# Reading a Binder Interface, One Mutation at a Time

Our target is a bacterial histidine phosphatase family protein, possibly one domain of it: MKRLILIRHAKAEPAEKANTRDVDRALSPRGQRDAQRMGQWLGGIIPSVDRVIASPARRTRETAEELMRFWQPVPPAIEYVDRLYLPSLDEVWAVIWSFEPVWETVALIGHNPSISELRDALTGTAHAPMPTCAIAVLRCQASSWAHVLPQRCSIEHYRTPAES

Our starting binder is a 70-residue minibinder: MREEVERLFREAKGDPDLIRSRARELYEKYGEEVLEPLAEMVRRLLREAGDDEERKREIYSIRLHELVTR

This is the structural model for those sequences.
């Protein structure tokens, strides 16, 4: 049984306001507060994860940093994967296939639309797109990450910052 | 079956298109049982690539999950 925690990065400053490259956009103050609140909630229900896998974008890194405050005293290792920056759904799936078999619980921090599409494909249900900083905790009926297949997962927990 | 997977990757010499087409043949023969051995070989390729981001992008383009989604 694998647990995949899908996280859309928290709210970022618009590129034109920050006058920066898209990849370098920082979290807004609202995004920082959302990430802190969502991290507190997530750490309360899932006290540890084996690995955090994230897009290298600044907004996903900063989201990860806020969430990791709530997996102490031994925070998980985090890996940034270039292929997760604004990927297609297929590209996210390929990364999941590469996860180490010994990892049981992995948090993946990425971007829409692919993060929402992945949730829907794995659960076999269509829902509203995940807003920024939304977190979907999936339980997957799989013995390995290569067996995390369409319609083989269910939503164990789902929360958005508007509800917290 | 594991020997066939290892031979596939050895003979393909890291070519994503060749790996994908031959992996389809193994999937037709063994079904879902072959998915983890295939994934293990992809993980080995990624480890061998180290910090070579262009090479890692090529390896991810193998997209073996398509064996079961398409």
């Amino acid at each position: 049984m694998k647990r995949l925690i899908l996280i859309r990065h928290a709210k970022a400053e618009p590129a034109e306001k920050a006058n920066t490259r898209d990849v370098d956009r920082a979290l807004s103050p609202r995004g920082q507060r959302d990430a802190q609140r969502m991290g507190q909630w997530l750490g309360g229900i899932i006290p540890s994860v084996d690995r955090v896998i994230a897009s290298p974008a600044r907004r996903t890194r900063e989201t990860a940093e806020e969430l990791m405050r709530f997996w102490q005293p031994v925070p998980p290792a985090i890996e940034y994967v270039d292929r997760l920056y604004l990927p297609s759904l297929d590209e996210v799936w390929a990364v999941i296939w590469s996860f180490e078999p010994v990892w049981e619980t992995v948090a993946l921090i990425g971007h829409n639309p692919s993060i929402s599409e992945l949730r829907d494909a794995l659960t076999g249900t269509a829902h509203a797109p995940m807003p920024t900083c939304a977190i979907a905790v999936l339980r997957c009926q799989a013995s390995s990450w290569a067996h995390v297949l369409p319609q083989r997962c269910s939503i164990e927990h789902y929360r958005t910052p508007a509800e917290s | 079956m594991r020997e066939e997977v290892e031979r596939l990757f050895r003979e393909a010499k890291g070519d994503p298109d060749l790996i994908r087409s031959r992996a389809r043949e193994l999937y037709e023969k063994y079904g879902e049982e072959v998915l983890e051995p295939l994934a293990e070989m992809v993980r080995r390729l990624l480890r061998e690539a180290g910090d070579d981001e262009e090479r890692k992008r090529e390896i991810y383009s193998i997209r073996l999950h398509e064996l079961v989604t398409r």

Let's look at the site. On the target, a helix presents W93, A94 and W97, with acidic D90 and E91 close by in the chain. Next to it sits a loop with S98, E100 and P101, and a second loop supplies S144, H147, L149, P150 and R152. The binder answers mainly with its helices 3, 4 and 5. Helix 3 carries E32, L35, E36, A39 and R43; helix 5 and the chain end carry H65, V68, T69 and R70.

Everything here, structures and outcomes alike, is computed; no assay stands behind it, and whether any of these designs really binds is unknown. Each variant is compared with the parent sequence, meaning the best design so far.

## 1. V68->S

The first mutation is V68->S, on binder helix 5. In the parent sequence, V68 rests against target L149, one nonpolar side chain on another.

Consider this swap, which is predicted to worsen binding by a wide margin. The model finds no clear placement for the variant, so there are no new contacts to read. A likely reason is that serine, smaller and more polar, is a poor partner for L149. V68 stays.

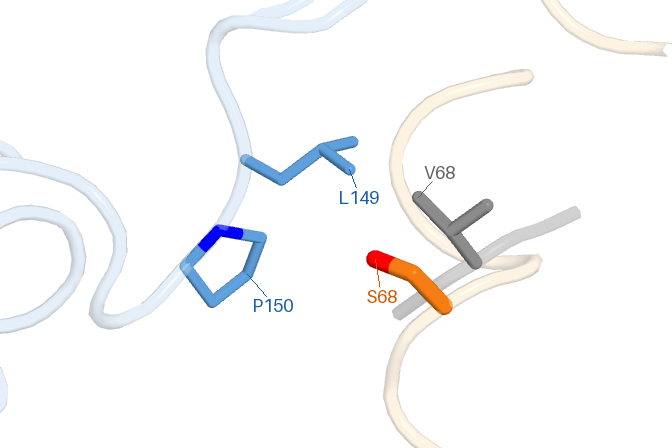
Close-up of V68->S near target L149 and P150, with the old side chain in gray, the new one in orange and the target's residues in blue. In every panel, a dashed line is a polar contact in that particular model; only those that persist from model to model count as bonds in the text.

## 2. L35->V with L46->F

Two mutations on helix 3 come together here, L35->V and L46->F. L35 lies against target W97 and H147, while L46 has only a marginal contact with target S98.

The double variant's affinity probably sinks far below that of the parent sequence. Its pose is unresolved, so the contacts can't say which change matters more. Valine keeps position 35 nonpolar, and phenylalanine adds bulk at 46, but the pair alone can't divide the blame. Neither mutation is kept.

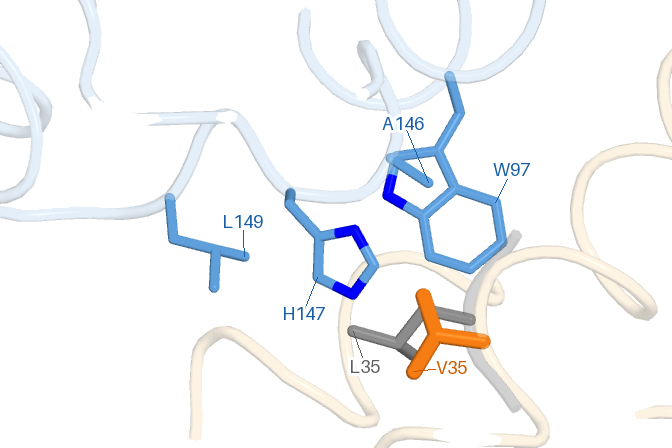
Close-up of L35->V, with target W97, A146, H147 and L149.

## 3. E32->D with R43->S

Next come E32->D and R43->S, again on helix 3. E32 forms a salt bridge with target R152, and its backbone hydrogen-bonds to target H147. R43 stretches across target S98, E100 and P101.

If both mutations are made, the binder is predicted to bind the target much worse. No reliable pose emerges. Aspartate keeps the negative charge, whereas serine gives up both the length and the positive charge that suit a surface containing E100. That makes R43->S the easier loss to rationalize, though the pair doesn't prove it. Both original residues remain.

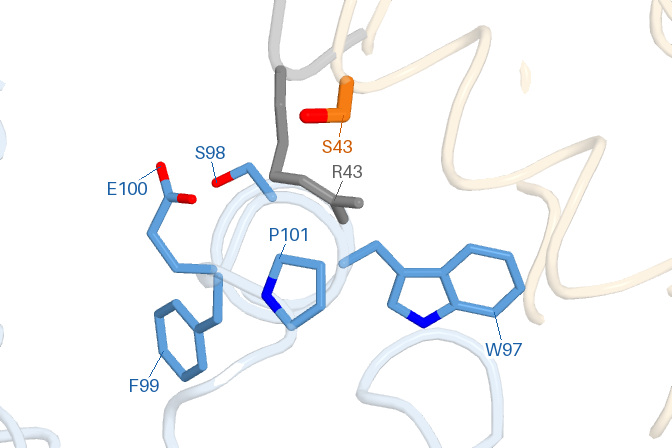
Close-up of R43->S, with target W97, S98, F99, E100 and P101.

## 4. T69->A with R70->K

Now to the binder's chain end, with T69->A and R70->K. T69 sits against target W93 and P150, and R70 makes a salt bridge with target D90.

Should both be made, recognition of the target is expected to deteriorate: a plain loss, though not among the largest kind. The new contacts can't be read with confidence. Lysine keeps the positive charge, while alanine offers less surface to W93 and P150, so the shrinkage at 69 may contribute. The parent sequence is unchanged.

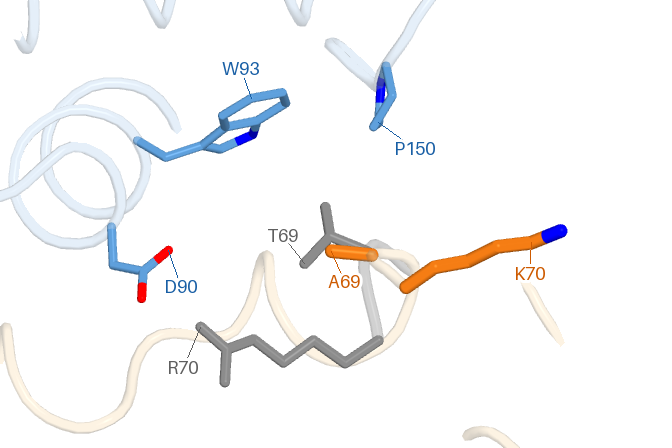
Close-up of T69->A and R70->K, with target D90, W93 and P150.

## 5. H65->Y

H65->Y falls on helix 5. H65 hydrogen-bonds to target D90 and also touches target W93 and W97, so it is in the middle of things.

H65->Y was evaluated for its effect on binding to the target, and the predicted call is strongly unfavorable. The variant has no dependable pose. Tyrosine is aromatic, as histidine is, but larger, and a plausible reading is that the extra bulk fits badly beside the two tryptophans. Histidine holds its place.

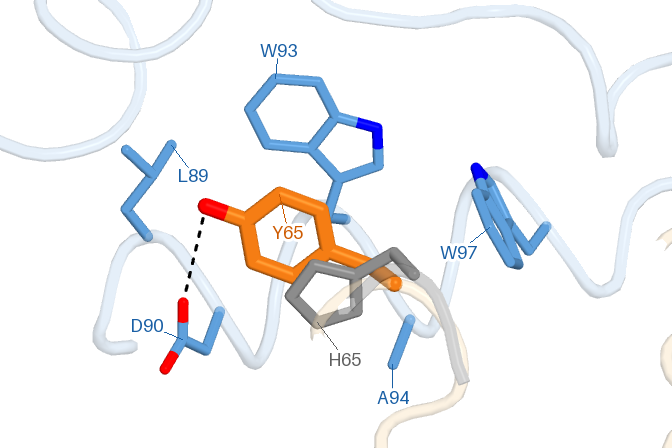
Close-up of H65->Y, with target L89, D90, W93, A94 and W97.

## 6. A39->E with E66->K

This variant joins A39->E on helix 3 to E66->K on helix 5. A39 is a small residue against target W97. E66 is near target D90, negative beside negative.

If the binder undergoes both mutations, its complex with the target is predicted to form far less readily. On charge alone, lysine near D90 looks sensible, so the result isn't what E66->K would suggest by itself. Placing a longer, charged side chain against W97 is the likelier trouble, but with no settled pose that stays an inference. Neither change goes forward.

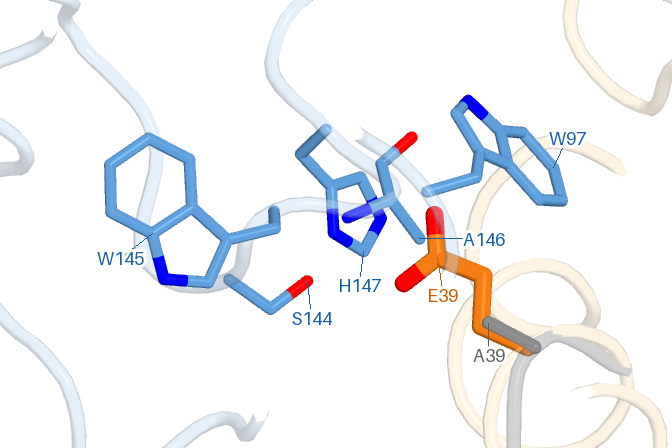
Close-up of A39->E, laid onto the parent's pose, with target W97, S144, W145, A146 and H147.

## 7. R43->E with L64->I

Here R43->E is paired with L64->I. R43 still spans target S98, E100 and P101. L64, in the loop before helix 5, rests on target W97.

Consider the pair, which is predicted to worsen binding severely. The model can't place the variant convincingly. Glutamate reverses the charge at 43 and would set a negative group near target E100, a probable source of repulsion. Isoleucine is a gentler change, also nonpolar, but its own effect isn't isolated. R43 and L64 are retained.

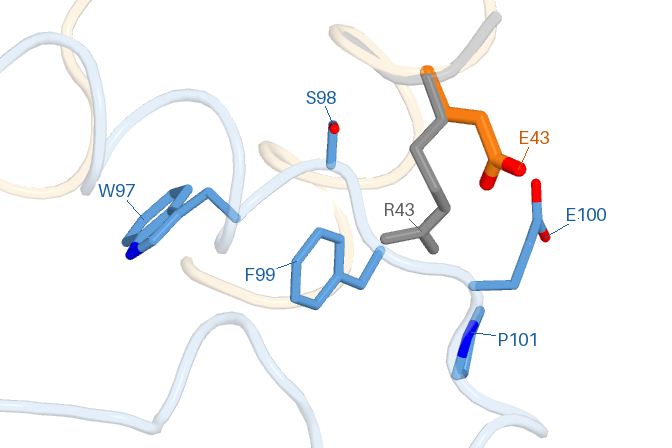
Close-up of R43->E, laid onto the parent's pose, with target W97, S98, F99, E100 and P101.

## 8. E36->D with T69->M

E36->D shortens an acid on helix 3, and T69->M enlarges a residue on helix 5. E36 hydrogen-bonds to target S144; T69 touches target W93 and P150.

This variant's affinity probably rises above that of the parent sequence, by a clear step. D36 keeps the hydrogen bond to S144, and M69 still covers W93 and P150. Two contacts disappear elsewhere: the E32 backbone hydrogen bond to H147 and the R70 salt bridge with D90. Methionine's larger nonpolar surface may help against W93 and P150, although the pair shares the credit. Both mutations enter the parent sequence.

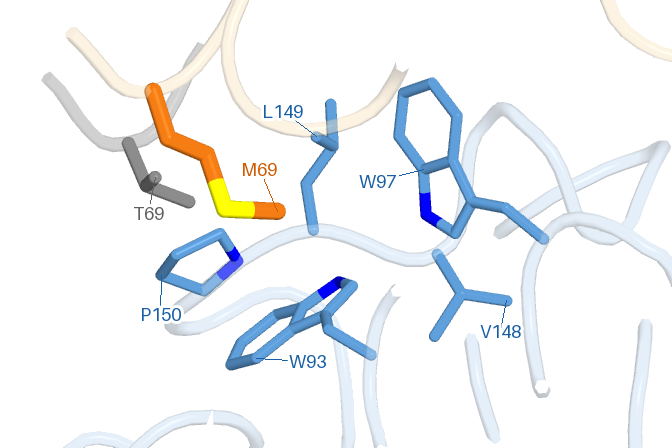
Close-up of T69->M, with target W93, W97, V148, L149 and P150.

## 9. D36->Q with E66->H

Starting from the new parent, we try D36->Q and E66->H. D36 hydrogen-bonds to target S144, and E66 again sits near target D90 with a matching negative charge.

If these are made, the binder is predicted to bind the target much worse. No trustworthy pose is available. Glutamine can still hydrogen-bond but lacks the acid's charge, and histidine removes a negative charge near D90. Neither fact settles the size of the loss, and the contacts leave it unexplained. D36 and E66 stay.

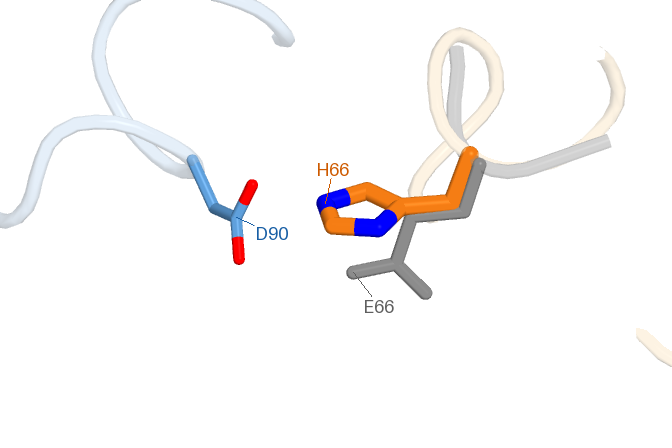
Close-up of E66->H, laid onto the parent's pose, with target D90.

## 10. L35->V

L35->V returns, this time alone. L35 lies against target W97 and H147, as before.

Should this be made, recognition of the target is expected to continue essentially unaltered. V35 keeps both contacts, although H65 loses its packing against D90. The likely reason is simple: valine is smaller but still nonpolar. This also shifts suspicion for the earlier double variant toward L46->F, with the caution that the parent has changed since then. With no gain predicted, L35 remains.

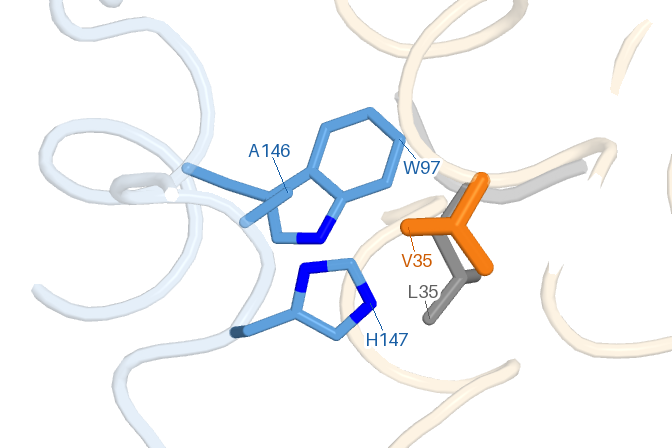
Close-up of L35->V, with target W97, A146 and H147.

## 11. A39->K

A39->K tests helix 3 on its own. In this parent, A39 only grazes target W97 and A146.

A39->K was evaluated for its effect on binding to the target, and the predicted call is heavily unfavorable. The pose is unresolved. Glutamate at this position came with a large predicted loss as part of a pair, and now lysine does so alone, with the opposite charge. Length and polarity, rather than the sign of the charge, seem the better explanation. Alanine stays.

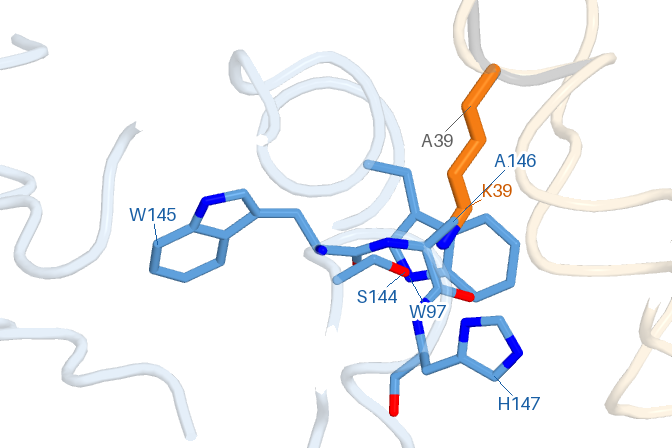
Close-up of A39->K, laid onto the parent's pose, with target W97, S144, W145, A146 and H147.

## 12. E53->L with V68->L

E53->L is on helix 4 and V68->L on helix 5. E53 lies against target D82 despite their like charges, and V68 meets target L149.

If the binder undergoes both, its complex with the target is predicted to form far less readily. Removing a negative charge near D82 might have been expected to help, and leucine at 68 remains nonpolar. With no clear pose, the contacts don't explain the loss or assign it to either mutation. Both are dropped.

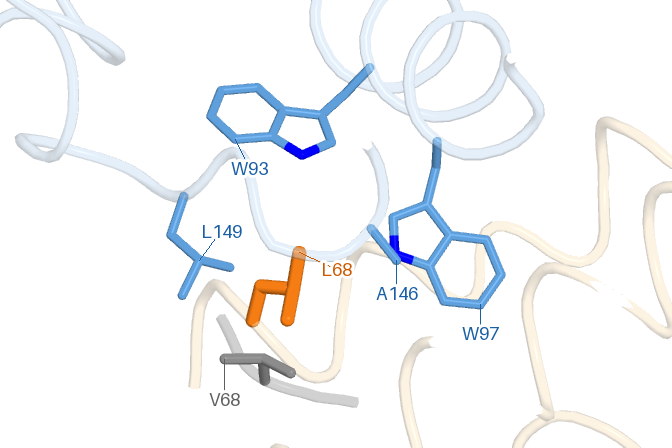
Close-up of V68->L, with target W93, W97, A146 and L149.

## 13. H65->P

Back to position 65 with H65->P. The histidine hydrogen-bonds to target D90 and touches W93, A94 and W97 as well.

Consider this mutation, which is predicted to improve binding by a large margin. P65 gives up the D90 hydrogen bond but keeps W93, A94 and W97. Elsewhere, E32 regains its backbone hydrogen bond to H147 and reaches L149, and D36 adds a hydrogen bond to H147. There are costs: R43 and R47 lose contact with E100, and E53 with D82. Proline is compact and nonpolar, which may suit the tryptophans better than bulky tyrosine. P65 is carried forward.

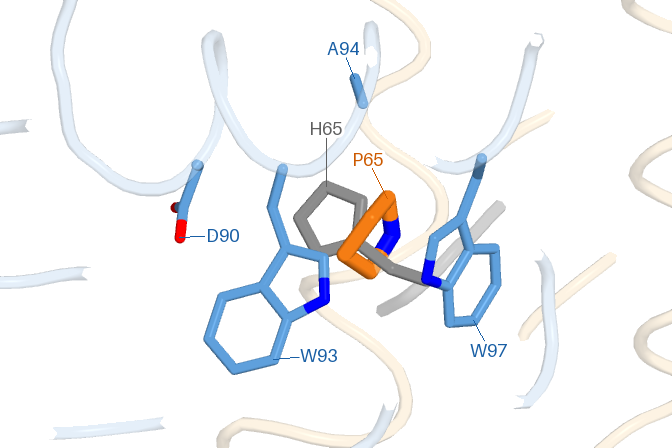
Close-up of H65->P, with target D90, W93, A94 and W97.

## 14. L35->T with R43->T

L35->T and R43->T put threonine at two helix 3 positions. L35 now touches target W97, and R43 covers target S98 and P101.

The variant's affinity probably sinks far below that of the parent sequence. It has no well-defined pose. Threonine is more polar than leucine and much shorter than arginine, so both contacts plausibly weaken, in shares we can't separate. The parent keeps L35 and R43.

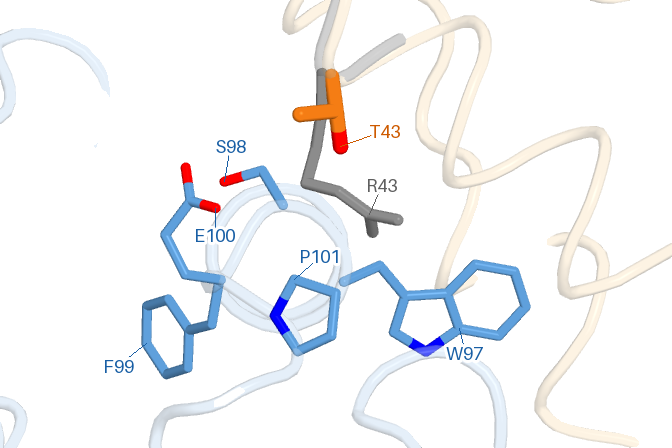
Close-up of R43->T, laid onto the parent's pose, with target W97, S98, F99, E100 and P101.

## 15. R43->F

R43->F isolates position 43. The arginine lies over target S98 and P101.

If this is made, the binder is predicted to bind the target much worse. Again the model offers no firm placement. Phenylalanine supplies bulk but no positive charge, so size alone apparently doesn't replace arginine on a surface that includes acidic E100. R43 stays.

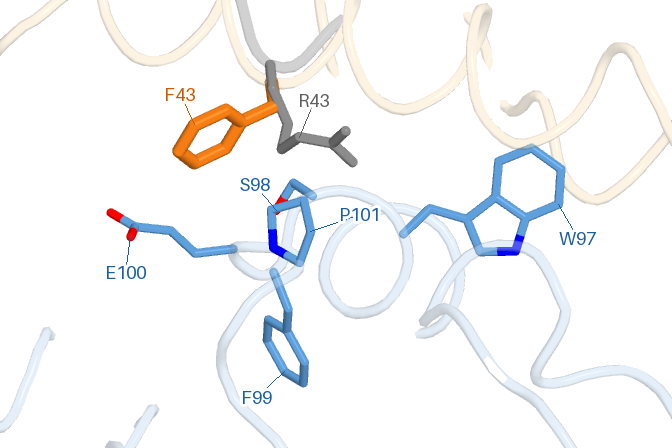
Close-up of R43->F, with target W97, S98, F99, E100 and P101.

## 16. A39->M with P65->Y

A39->M and P65->Y both add bulk. A39 lightly meets target W97 and A146, and P65 lies against target W93, A94 and W97.

Should both be made, recognition of the target is expected to deteriorate greatly. The pose can't be read. Crowding around W97 is a reasonable inference, since larger residues have been predicted to do poorly at both positions, but this pair can't rank the two. A39 and P65 are kept.

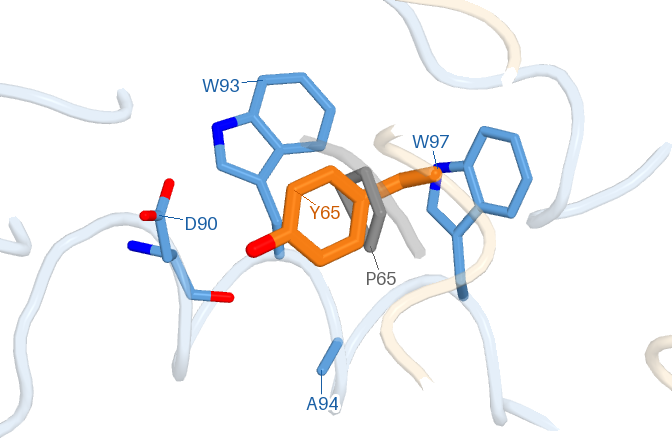
Close-up of P65->Y, with target D90, W93, A94 and W97.

## 17. D36->H with R63->E

D36->H is on helix 3, and R63->E is in the loop before helix 5. D36 hydrogen-bonds to target S144 and H147; R63 rests against target D90.

The pair was evaluated for its effect on binding to the target, and the predicted call is sharply unfavorable. There is no clear pose. R63->E sets a negative charge near D90, so repulsion is likely there, while the part played by histidine at 36 is uncertain. Neither is adopted.

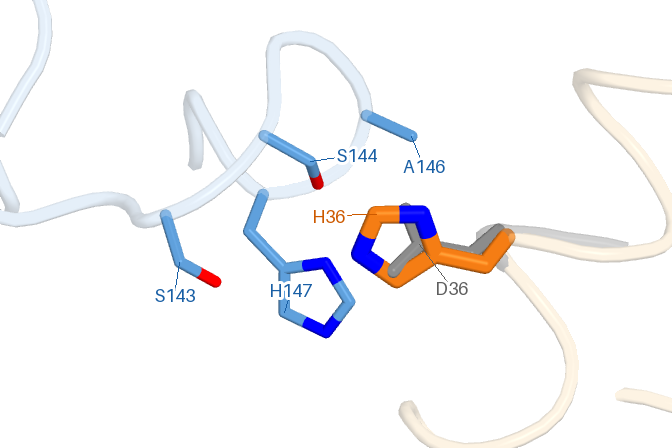
Close-up of D36->H, laid onto the parent's pose, with target S143, S144, A146 and H147.

## 18. D36->E with L64->P

D36->E restores the starting residue at 36, and L64->P places a proline beside P65. D36 hydrogen-bonds to target S144 and H147, and L64 touches W97.

If the binder undergoes both, its complex with the target is predicted to form more readily, a clear gain. E36 keeps S144 but not H147. P64 touches W93 as well as W97, and L38, A39 and V42 now reach W97. In exchange, L35 loses W97, and P65 loses W93 and A94. The wider nonpolar cover on W97 may explain the gain, but the two mutations share it. Both are carried forward.

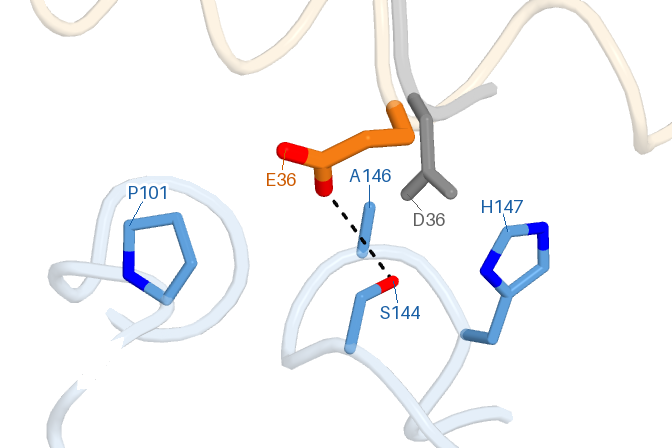
Close-up of D36->E, with target P101, S144, A146 and H147.

## 19. L8->E with V42->Q

L8->E is on helix 1, where L8 has no steady contact with the target. V42->Q is on helix 3, where V42 lies against target W97.

Consider this pair, which is predicted to worsen binding markedly. Q42 still touches W97, and E8 still has no steady target contact. What goes missing is the I62 backbone hydrogen bond to W97 and L67's contact with P150. Polar glutamine may suit W97 less well than valine, but the contacts don't fully account for so large a loss. The parent sequence stands.

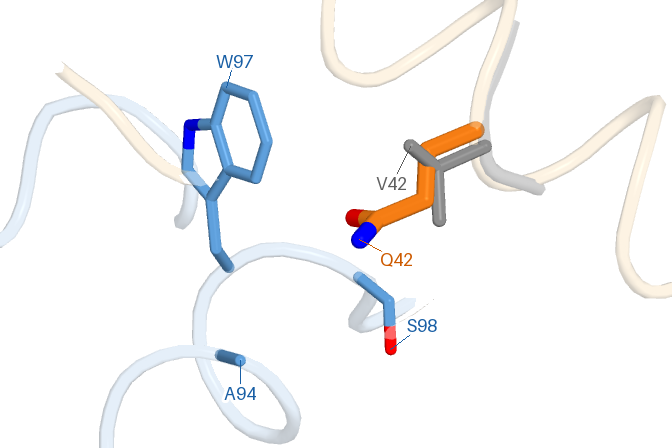
Close-up of V42->Q, with target A94, W97 and S98.

## What this target wants

The best design overall is the parent left standing after variant 18: MREEVERLFREAKGDPDLIRSRARELYEKYGEEVLEPLAEMVRRLLREAGDDEERKREIYSIRPPELVMR

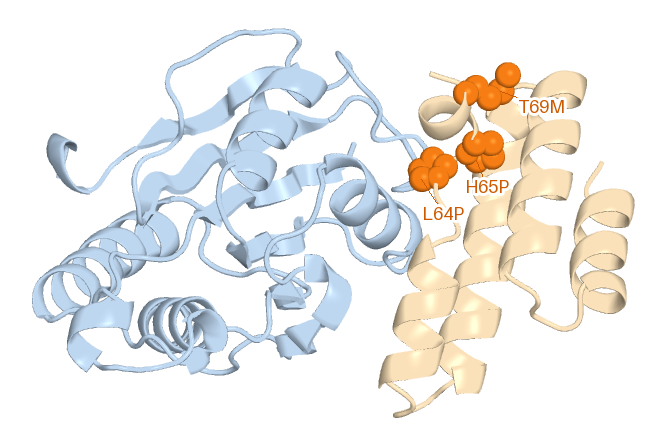
The whole final complex, with the target in pale blue, the binder in pale orange and the side chains that differ from the start as orange spheres.

It differs from the start by L64->P, H65->P and T69->M, and is predicted to bind far better.

The predictions favor compact, nonpolar cover over target W93 and W97. P64 and P65 sit there in the final model, joined by L38, A39 and V42. Proline at 65 has the clearest support, because it was tested alone; proline at 64 arrived with another mutation. Avoid tyrosine at 65, and keep 39 small: lysine fails there by itself in the predictions, and glutamate and methionine appear only in losing pairs.

At 43, keep arginine. It reaches target S98, E100 and P101 and hydrogen-bonds to the backbone of F99. Every replacement tried is predicted to be much worse, though only phenylalanine was tested alone. Nearby, R47 forms a salt bridge with E100.

At 36, favor an acid: both aspartate and glutamate keep the hydrogen bond to target S144, while glutamine and histidine appear only in losing pairs. E32, paired with R152, is worth keeping, though its replacement was never isolated. Near D90 and E91, R63 offers a suitable positive charge.

On helix 5, keep valine at 68, where serine alone is predicted to do badly and leucine's effect is unresolved. Methionine at 69 came in with a gain, but it has no listed contact in the final model, so hold that lesson loosely. Leucine or valine at 35 looks equally acceptable. Charge matching isn't a complete guide either: E53 and E66 sit near target acids at the start, yet the variants replacing them, always in pairs, are predicted to lose.